Side-chain replacements in a minibinder against a bacterial HicB-like antitoxin

The target was a bacterial protein containing a HicB-like antitoxin domain.

Target sequence: MYFPVVIHKDKKSGYGVTIPDIPGCFTVGDTLDEALANIQEAVECHLEGETEVPKPSSIDKYMQHSNYKGGVWVLVDIDLSFMSGKAVRINITVPERILRKIDKAAKKRGVPRSVFLVDAASKIAES

Starting binder sequence: MSEFLINYKNEMRSEADYIATYGKAGEKLAREFKRELDKAEDVYDAGRVAVKYGAKFKRLKRQ

Predicted starting complex, target first:
């Protein structure tokens, strides 16, 4: 989903990033490429746990706004699929010995196998 | 200070005000953030302060 993003650089510093349709989401970069590359993770971090999905506005809405004077406007593809509450069914192949360990650990924690797997993998994926 | 920097900092202060609604811990964290933000003299420095405190804000929201 393409969002208007404004990037600004003071003369001797790196780049600052604002996304007008995603208020409170900020990132920076030493180079333009780095600033752009940081946007996706910054949005994921900022919107983690939020239920209202932001909608992009037309870039024309913001271009003449004096608050953004001196910035460079870019349309950036931001993937918001992480905000979906939809469960996705997957199939995995697990060695039987390892599956027994998974089930033992899930039972010890009092949760279903699927809940245990999602919780454990999510913690590792975010570290 | 440019209008861009003024607006950038004001948006960051608005986020801090929202964090302050999480109670005494949020109020303290928001004040600390605003103090560091006030010292920032360009867009990059202000953004670095916001990134530094973003992890702390996320931890507070999870509680």
């Amino acid at each position: 989903m393409y969002f208007p993003v404004v990037i600004h650089k003071d003369k001797k510093s790196g780049y600052g990033v604002t996304i007008p349709d995603i208020p409170g989401c900020f990132t920076v970069g030493d180079t333009l490429d780095e600033a752009l590359a940081n946007i996706q993770e910054a949005v994921e971090c900022h919107l983690e746990g939020e239920t209202e999905v932001p909608k992009p506005s037309s870039i024309d809405k913001y271009m003449q706004h004096s608050n953004y004077k001196g910035g460079v406007w870019v349309l950036v593809d931001i993937d918001l699929s992480f905000m979906s509450g939809k469960a996705v069914r997957i199939n995995i192949t697990v060695p039987e010995r390892i599956l027994r360990k998974i089930d033992k650990a899930a039972k010890k924690r009092g949760v279903p196998r699927s809940v245990f797997l999602v919780d454990a993998a999510s913690k590792i994926a975010e570290s | 200070m440019s209008e861009f920097l003024i607006n950038y900092k004001n948006e960051m202060r608005s986020e801090a005000d929202y964090i302050a609604t999480y109670g005494k811990a949020g109020e303290k964290l928001a004040r600390e953030f605003k103090r560091e933000l006030d010292k920032a003299e360009d867009v990059y420095d202000a953004g670095r302060v916001a990134v530094k405190y973003g992890a702390k804000f996320k931890r507070l929201k999870r509680q």

All structures and effects on binding were computed rather than measured, and reflect how a structure prediction model judged the interface.

Design 1. E3D and F4Y were combined in the first helix of the starting binder, where E3 touched target S66 and F4 lay against target V6, H8 and Y68. The pair was expected to hurt binding. No reliable complex was modelled, and this design could not separate the two effects.

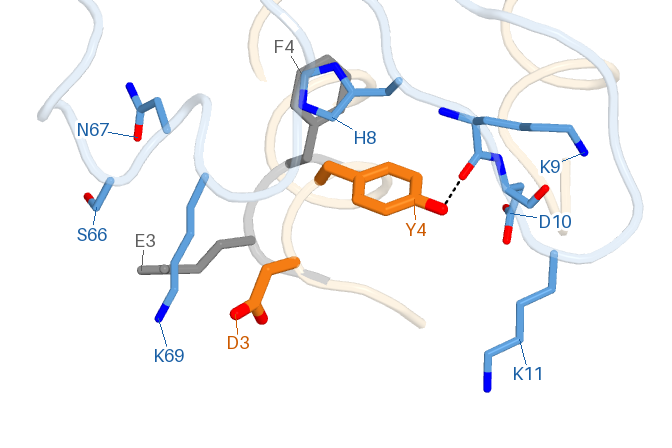
E3D and F4Y near target H8, S66 and N67, with old side chains in gray, new ones in orange and target residues in blue. Throughout, dashed lines are the polar contacts of just the one model drawn; the description keeps to bonds found in a majority of the models.

Design 2. A50S added a hydroxyl to an alanine in the binder's third helix that rested on target F26. This was expected to hurt, and the binder's placement became uncertain. A polar group probably suited the aromatic surface less well than a plain methyl did.

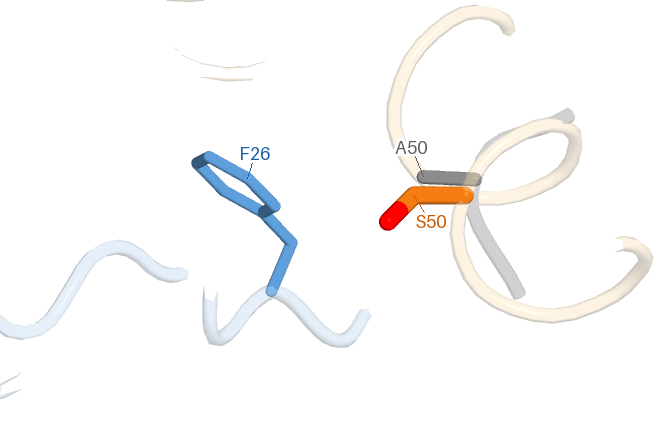
A50S beside target F26.

Design 3. N7Y replaced a first-helix asparagine that touched and hydrogen-bonded to target N67. Little change in binding was expected, so the starting binder remained the current lead. The tyrosine contacted target N67 and Y68 and hydrogen-bonded to the latter, while binder V51 reached target T27. Losses elsewhere may have offset these gains: binder F4 left target V6, and binder Y8 lost its packing against target V17 and its bond to the target T27 backbone.

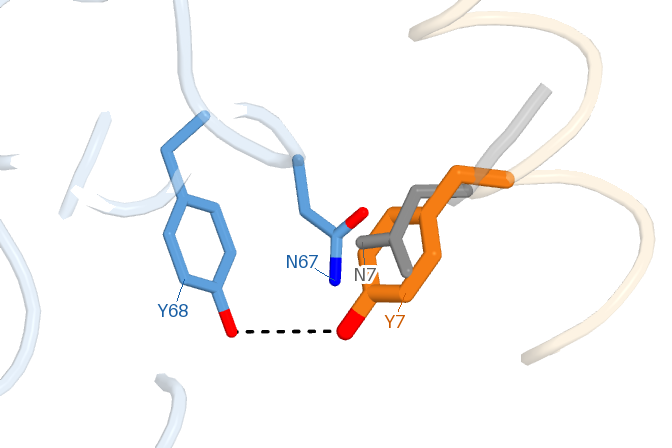
N7Y with target N67 and Y68.

Design 4. E15D shortened a first-helix glutamate that lay against target loop residue G24. The replacement was expected to hurt. There was no dependable structure to inspect, but since the charge was preserved, shorter reach or aspartate's weaker preference for helices may have mattered in this background.

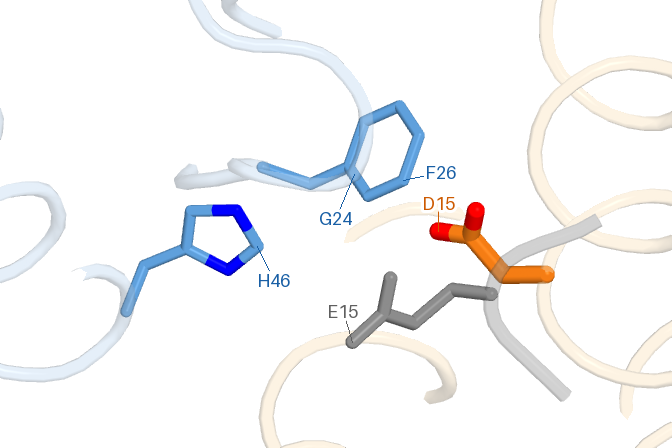
E15D near target G24, F26 and H46.

Design 5. F4A removed the ring that touched target V6, H8 and Y68, while E15D again shortened the side chain beside target G24. Together they were expected to leave binding about unchanged, and neither was kept. Binder A4 touched target D10, and binder D15 contacted target P23 and F26 and hydrogen-bonded to the G24 backbone. Binder N7 moved from target N67 to K69, and binder Y8 traded packing on target V17 for H8. Because E15D alone was unfavorable, the smaller residue at position 4 appeared to compensate, perhaps by letting the helix settle differently.

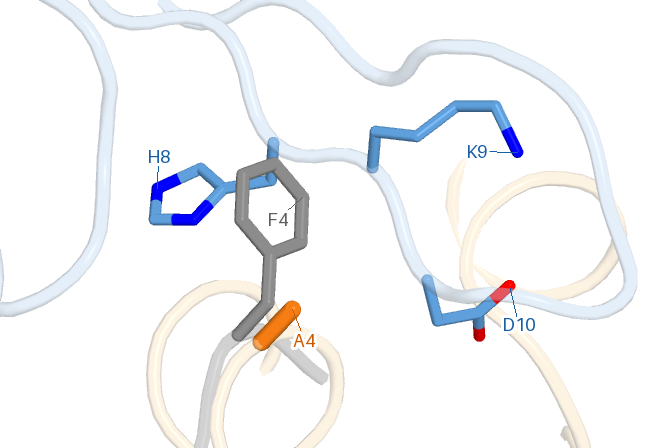
F4A near target H8, K9 and D10, with the old binder superposed on the new pose.

Design 6. N7T put threonine in place of the asparagine that hydrogen-bonded to target N67. Binding was expected to suffer, and the complex could not be modelled with confidence. Since tyrosine had been tolerated here, threonine's short, branched shape, which fits helices poorly, was a likelier cause than loss of the amide alone.

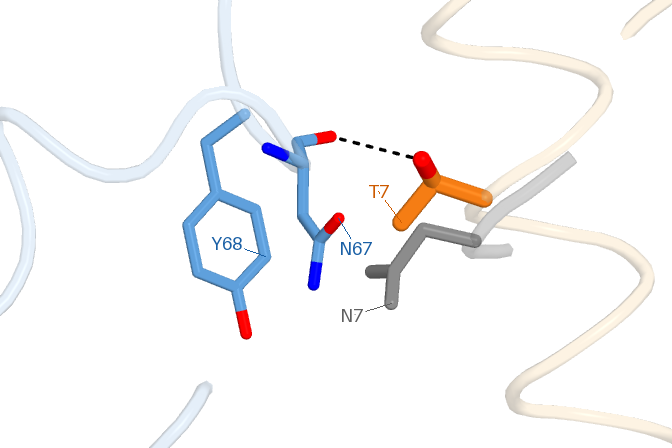
N7T beside target N67 and Y68.

Design 7. Y44E and R48V altered the binder's third helix. Y44 had covered target G14, V28 and G29 and hydrogen-bonded to target D30, whereas R48 only grazed target V28. The combination was expected to hurt and gave no trustworthy pose. Removing a broad ring and placing a negative charge near target D30 was a plausible cause, although the valine may also have contributed.

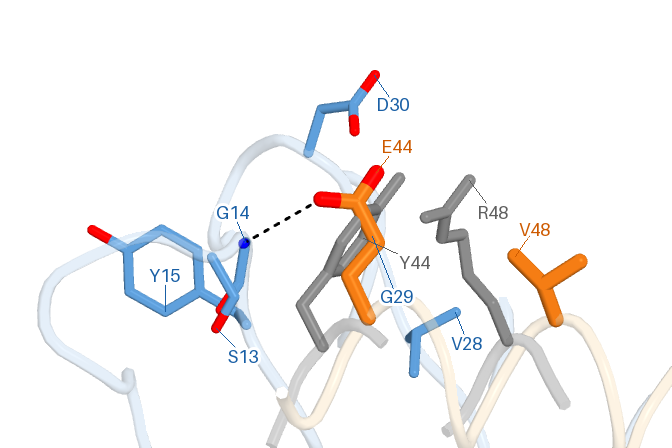
Y44E and R48V with target G14, V28, G29 and D30.

Design 8. M12W exchanged a flexible first-helix methionine, in contact with target F26, for tryptophan. This was expected to hurt binding. The binding mode was left unresolved, but the rigid indole may have been too bulky for the space beside that target ring.

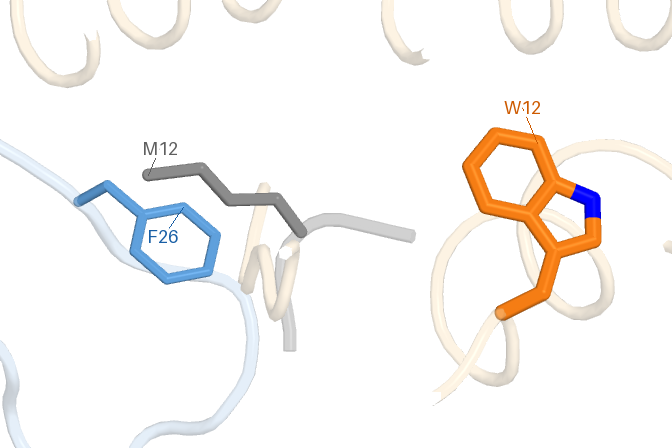
M12W beside target F26, with the variant superposed on the earlier design's pose.

Design 9. Y8Q replaced a first-helix tyrosine that lay across target G16, V17 and F26 and hydrogen-bonded to the backbone of target V17 and T27. Glutamine was expected to hurt, and no convincing arrangement emerged. Although it can form hydrogen bonds, it probably could not cover the target's strands as a flat ring did.

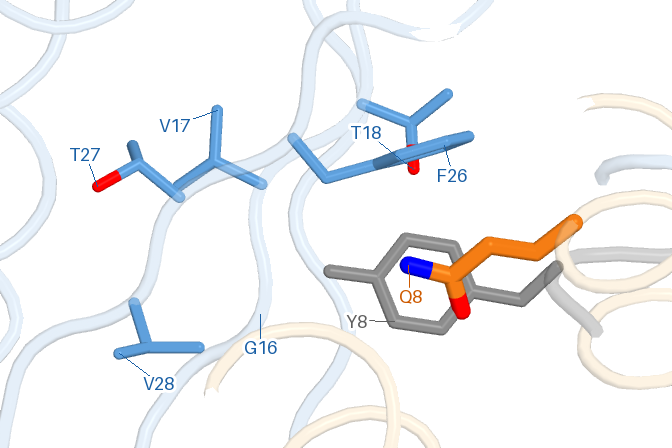
Y8Q among target G16, V17, F26 and T27.

Design 10. F4Y, now on its own, added a hydroxyl to the ring that touched target V6, H8 and Y68. It was expected to hurt, leaving the starting binder as the current lead. The variant could not be placed reliably. The site may have had no room for a longer, more polar aromatic side chain.

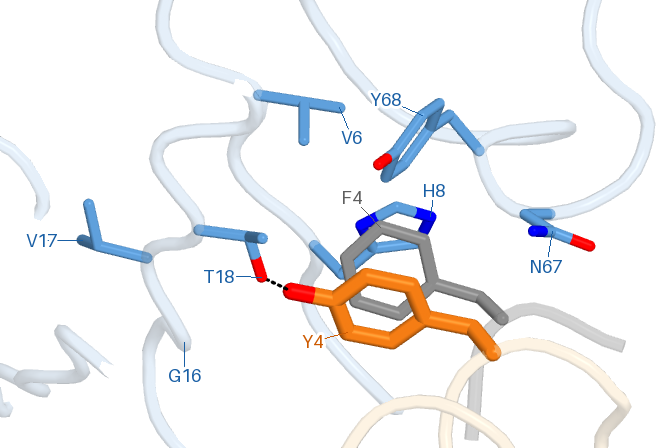
F4Y near target V6, H8 and Y68.

Design 11. F4P put proline near the beginning of the first helix, removing the same ring from target V6, H8 and Y68. The replacement was expected to help greatly, and this design became the current lead. P4 rested on target K9. Binder N7 switched its hydrogen bond from target N67 to the K69 backbone, binder Y8 and E11 gained interactions with target H8, and binder D42 moved away from the like charge of target D10. Proline is often tolerated in a helix's first turn, and its compact shape may have allowed a better overall fit.

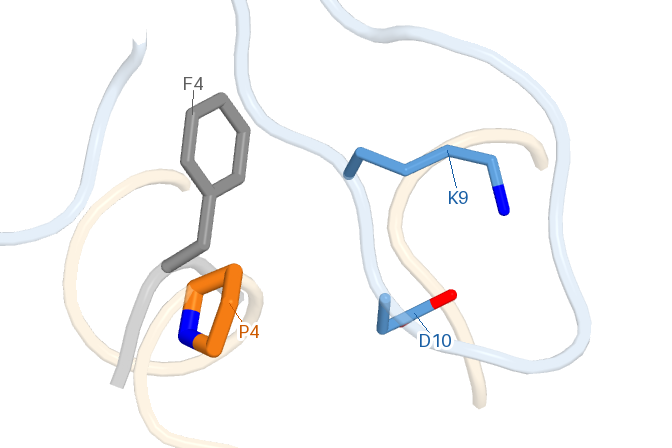
F4P near target K9 and D10, with the old binder superposed on the new pose.

Design 12. With P4 retained, E15G removed the binder side chain that touched target G24. It was expected to hurt severely, and no well-defined complex was obtained. Glycine probably both gave up the contact with this target loop and loosened the binder's helix.

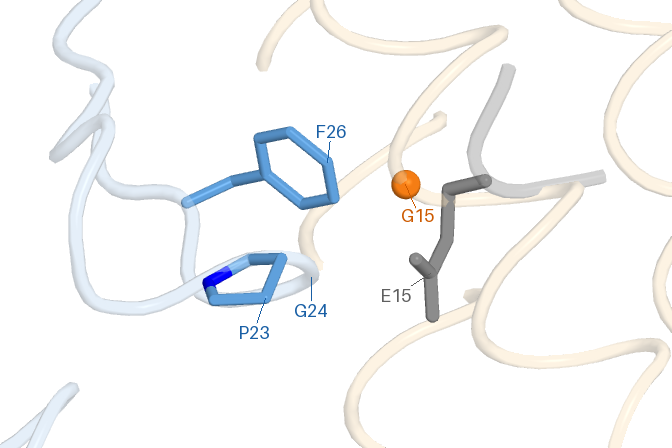
E15G near target P23, G24 and F26.

Design 13. L5D and N7S were made together in the first helix. In the current lead, L5 only brushed target D10, while N7 touched target N67 and hydrogen-bonded to the target K69 backbone. A large loss of binding was expected, and the pose was uncertain. Aspartate may have repelled target D10, and serine may have been too short to reach the backbone, but neither replacement was tested alone.

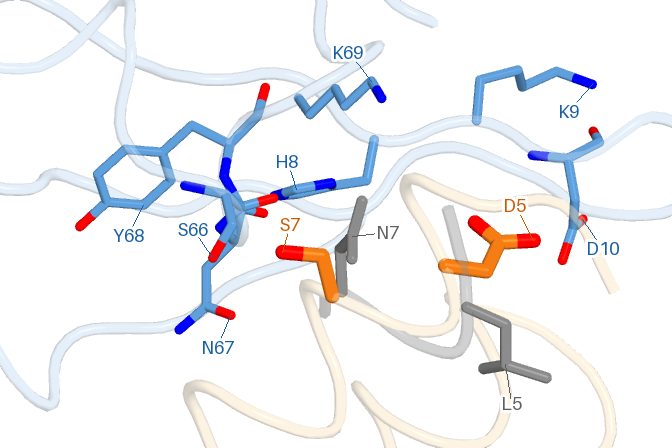
L5D and N7S near target D10, N67 and K69, with the variant superposed on the earlier design's pose.

Design 14. E11Q neutralized a first-helix glutamate that hydrogen-bonded to target H8 and T18 and lay against target T18, F26, N67 and Y68. The amide was expected to hurt. Q11 kept both hydrogen bonds and added one to the target N67 backbone, but its packing narrowed to target T18 and Y68. These modest differences did not clearly explain the result.

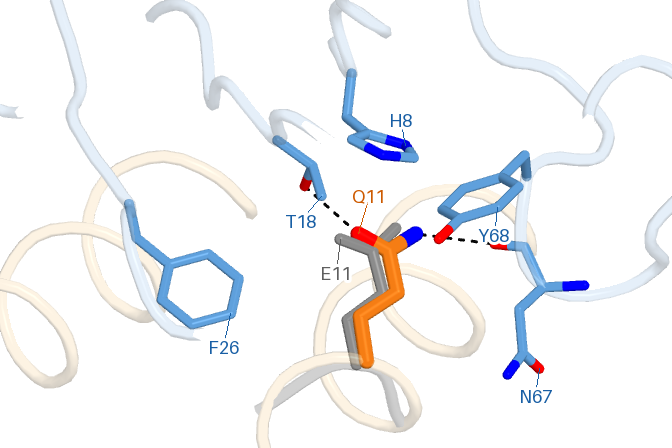
E11Q with target H8, T18, F26, N67 and Y68.

Design 15. E11L replaced the glutamate that bonded to target H8 and T18, and R48M replaced a third-helix arginine that now rested on target V28. The pair was expected to help, and both joined P4 in the current lead. L11 gave up the hydrogen bonds but lay against target T18, N67 and Y68, while M48 stayed on target V28. Binder Y8 also reached target T18, and binder N10 hydrogen-bonded to target N67. Nonpolar side chains may have been cheaper to bury than charged ones, though the benefit could not be assigned to either replacement.

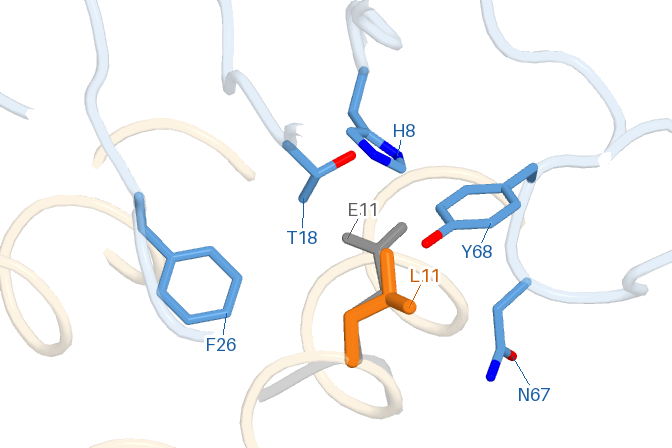
E11L among target H8, T18, F26, N67 and Y68.

Design 16. M12L substituted leucine for the first-helix methionine on target F26. It was expected to help and was kept. L12 still touched that ring, and binder E15 gained a hydrogen bond to the target G24 backbone. Binder P4 shifted from target K9 to D10, while binder N7 left target N67 and exchanged its backbone bond to target K69 for packing. Leucine, less flexible than methionine and smaller than tryptophan, probably fitted the space more closely.

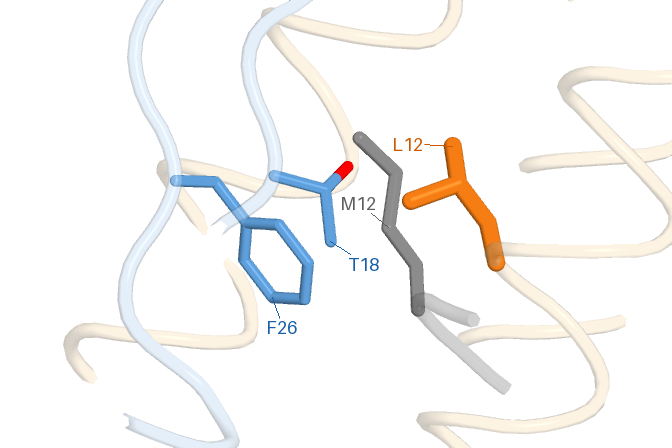
M12L beside target T18 and F26.

The best design overall was design 16, which carried F4P, E11L, M12L and R48M and was predicted to bind far better than the starting binder, with a confidently modelled interface.

Final binder sequence: MSEPLINYKNLLRSEADYIATYGKAGEKLAREFKRELDKAEDVYDAGMVAVKYGAKFKRLKRQ

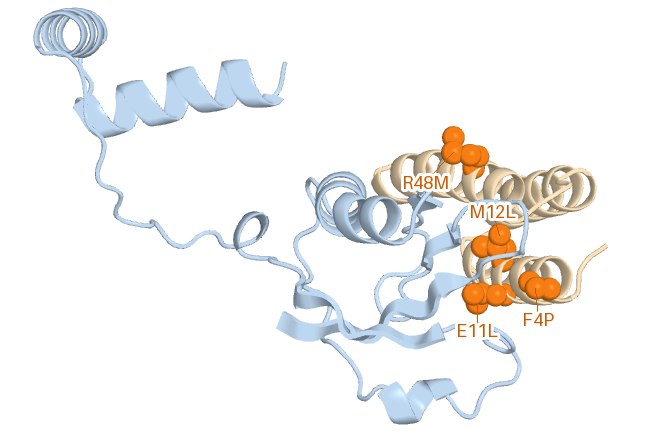
The final complex, with the target in pale blue, the binder in pale orange and side chains that differ from the start as orange spheres.

The predictions favored nonpolar cover for target F26, supplied by binder L12, A50 and V51, and tyrosines at binder positions 8 and 44, lying over target H8 and G16 and over target G14, V28 and G29, respectively. They preferred compact proline to an aromatic ring at binder position 4, and glutamate at position 15 to reach the target G24 backbone. Binder L11 and M48 were favored as a pair over the original charged residues. Binder K58 and K61 formed salt bridges with target E48 and E50, although neither lysine was varied. The predictions argued against tryptophan at binder position 12, a hydroxyl at 50, glutamine at 8 or 11, threonine at 7 and especially glycine at 15. Acidic residues near target D10 or D30 also looked unfavorable, though that evidence came only from paired replacements.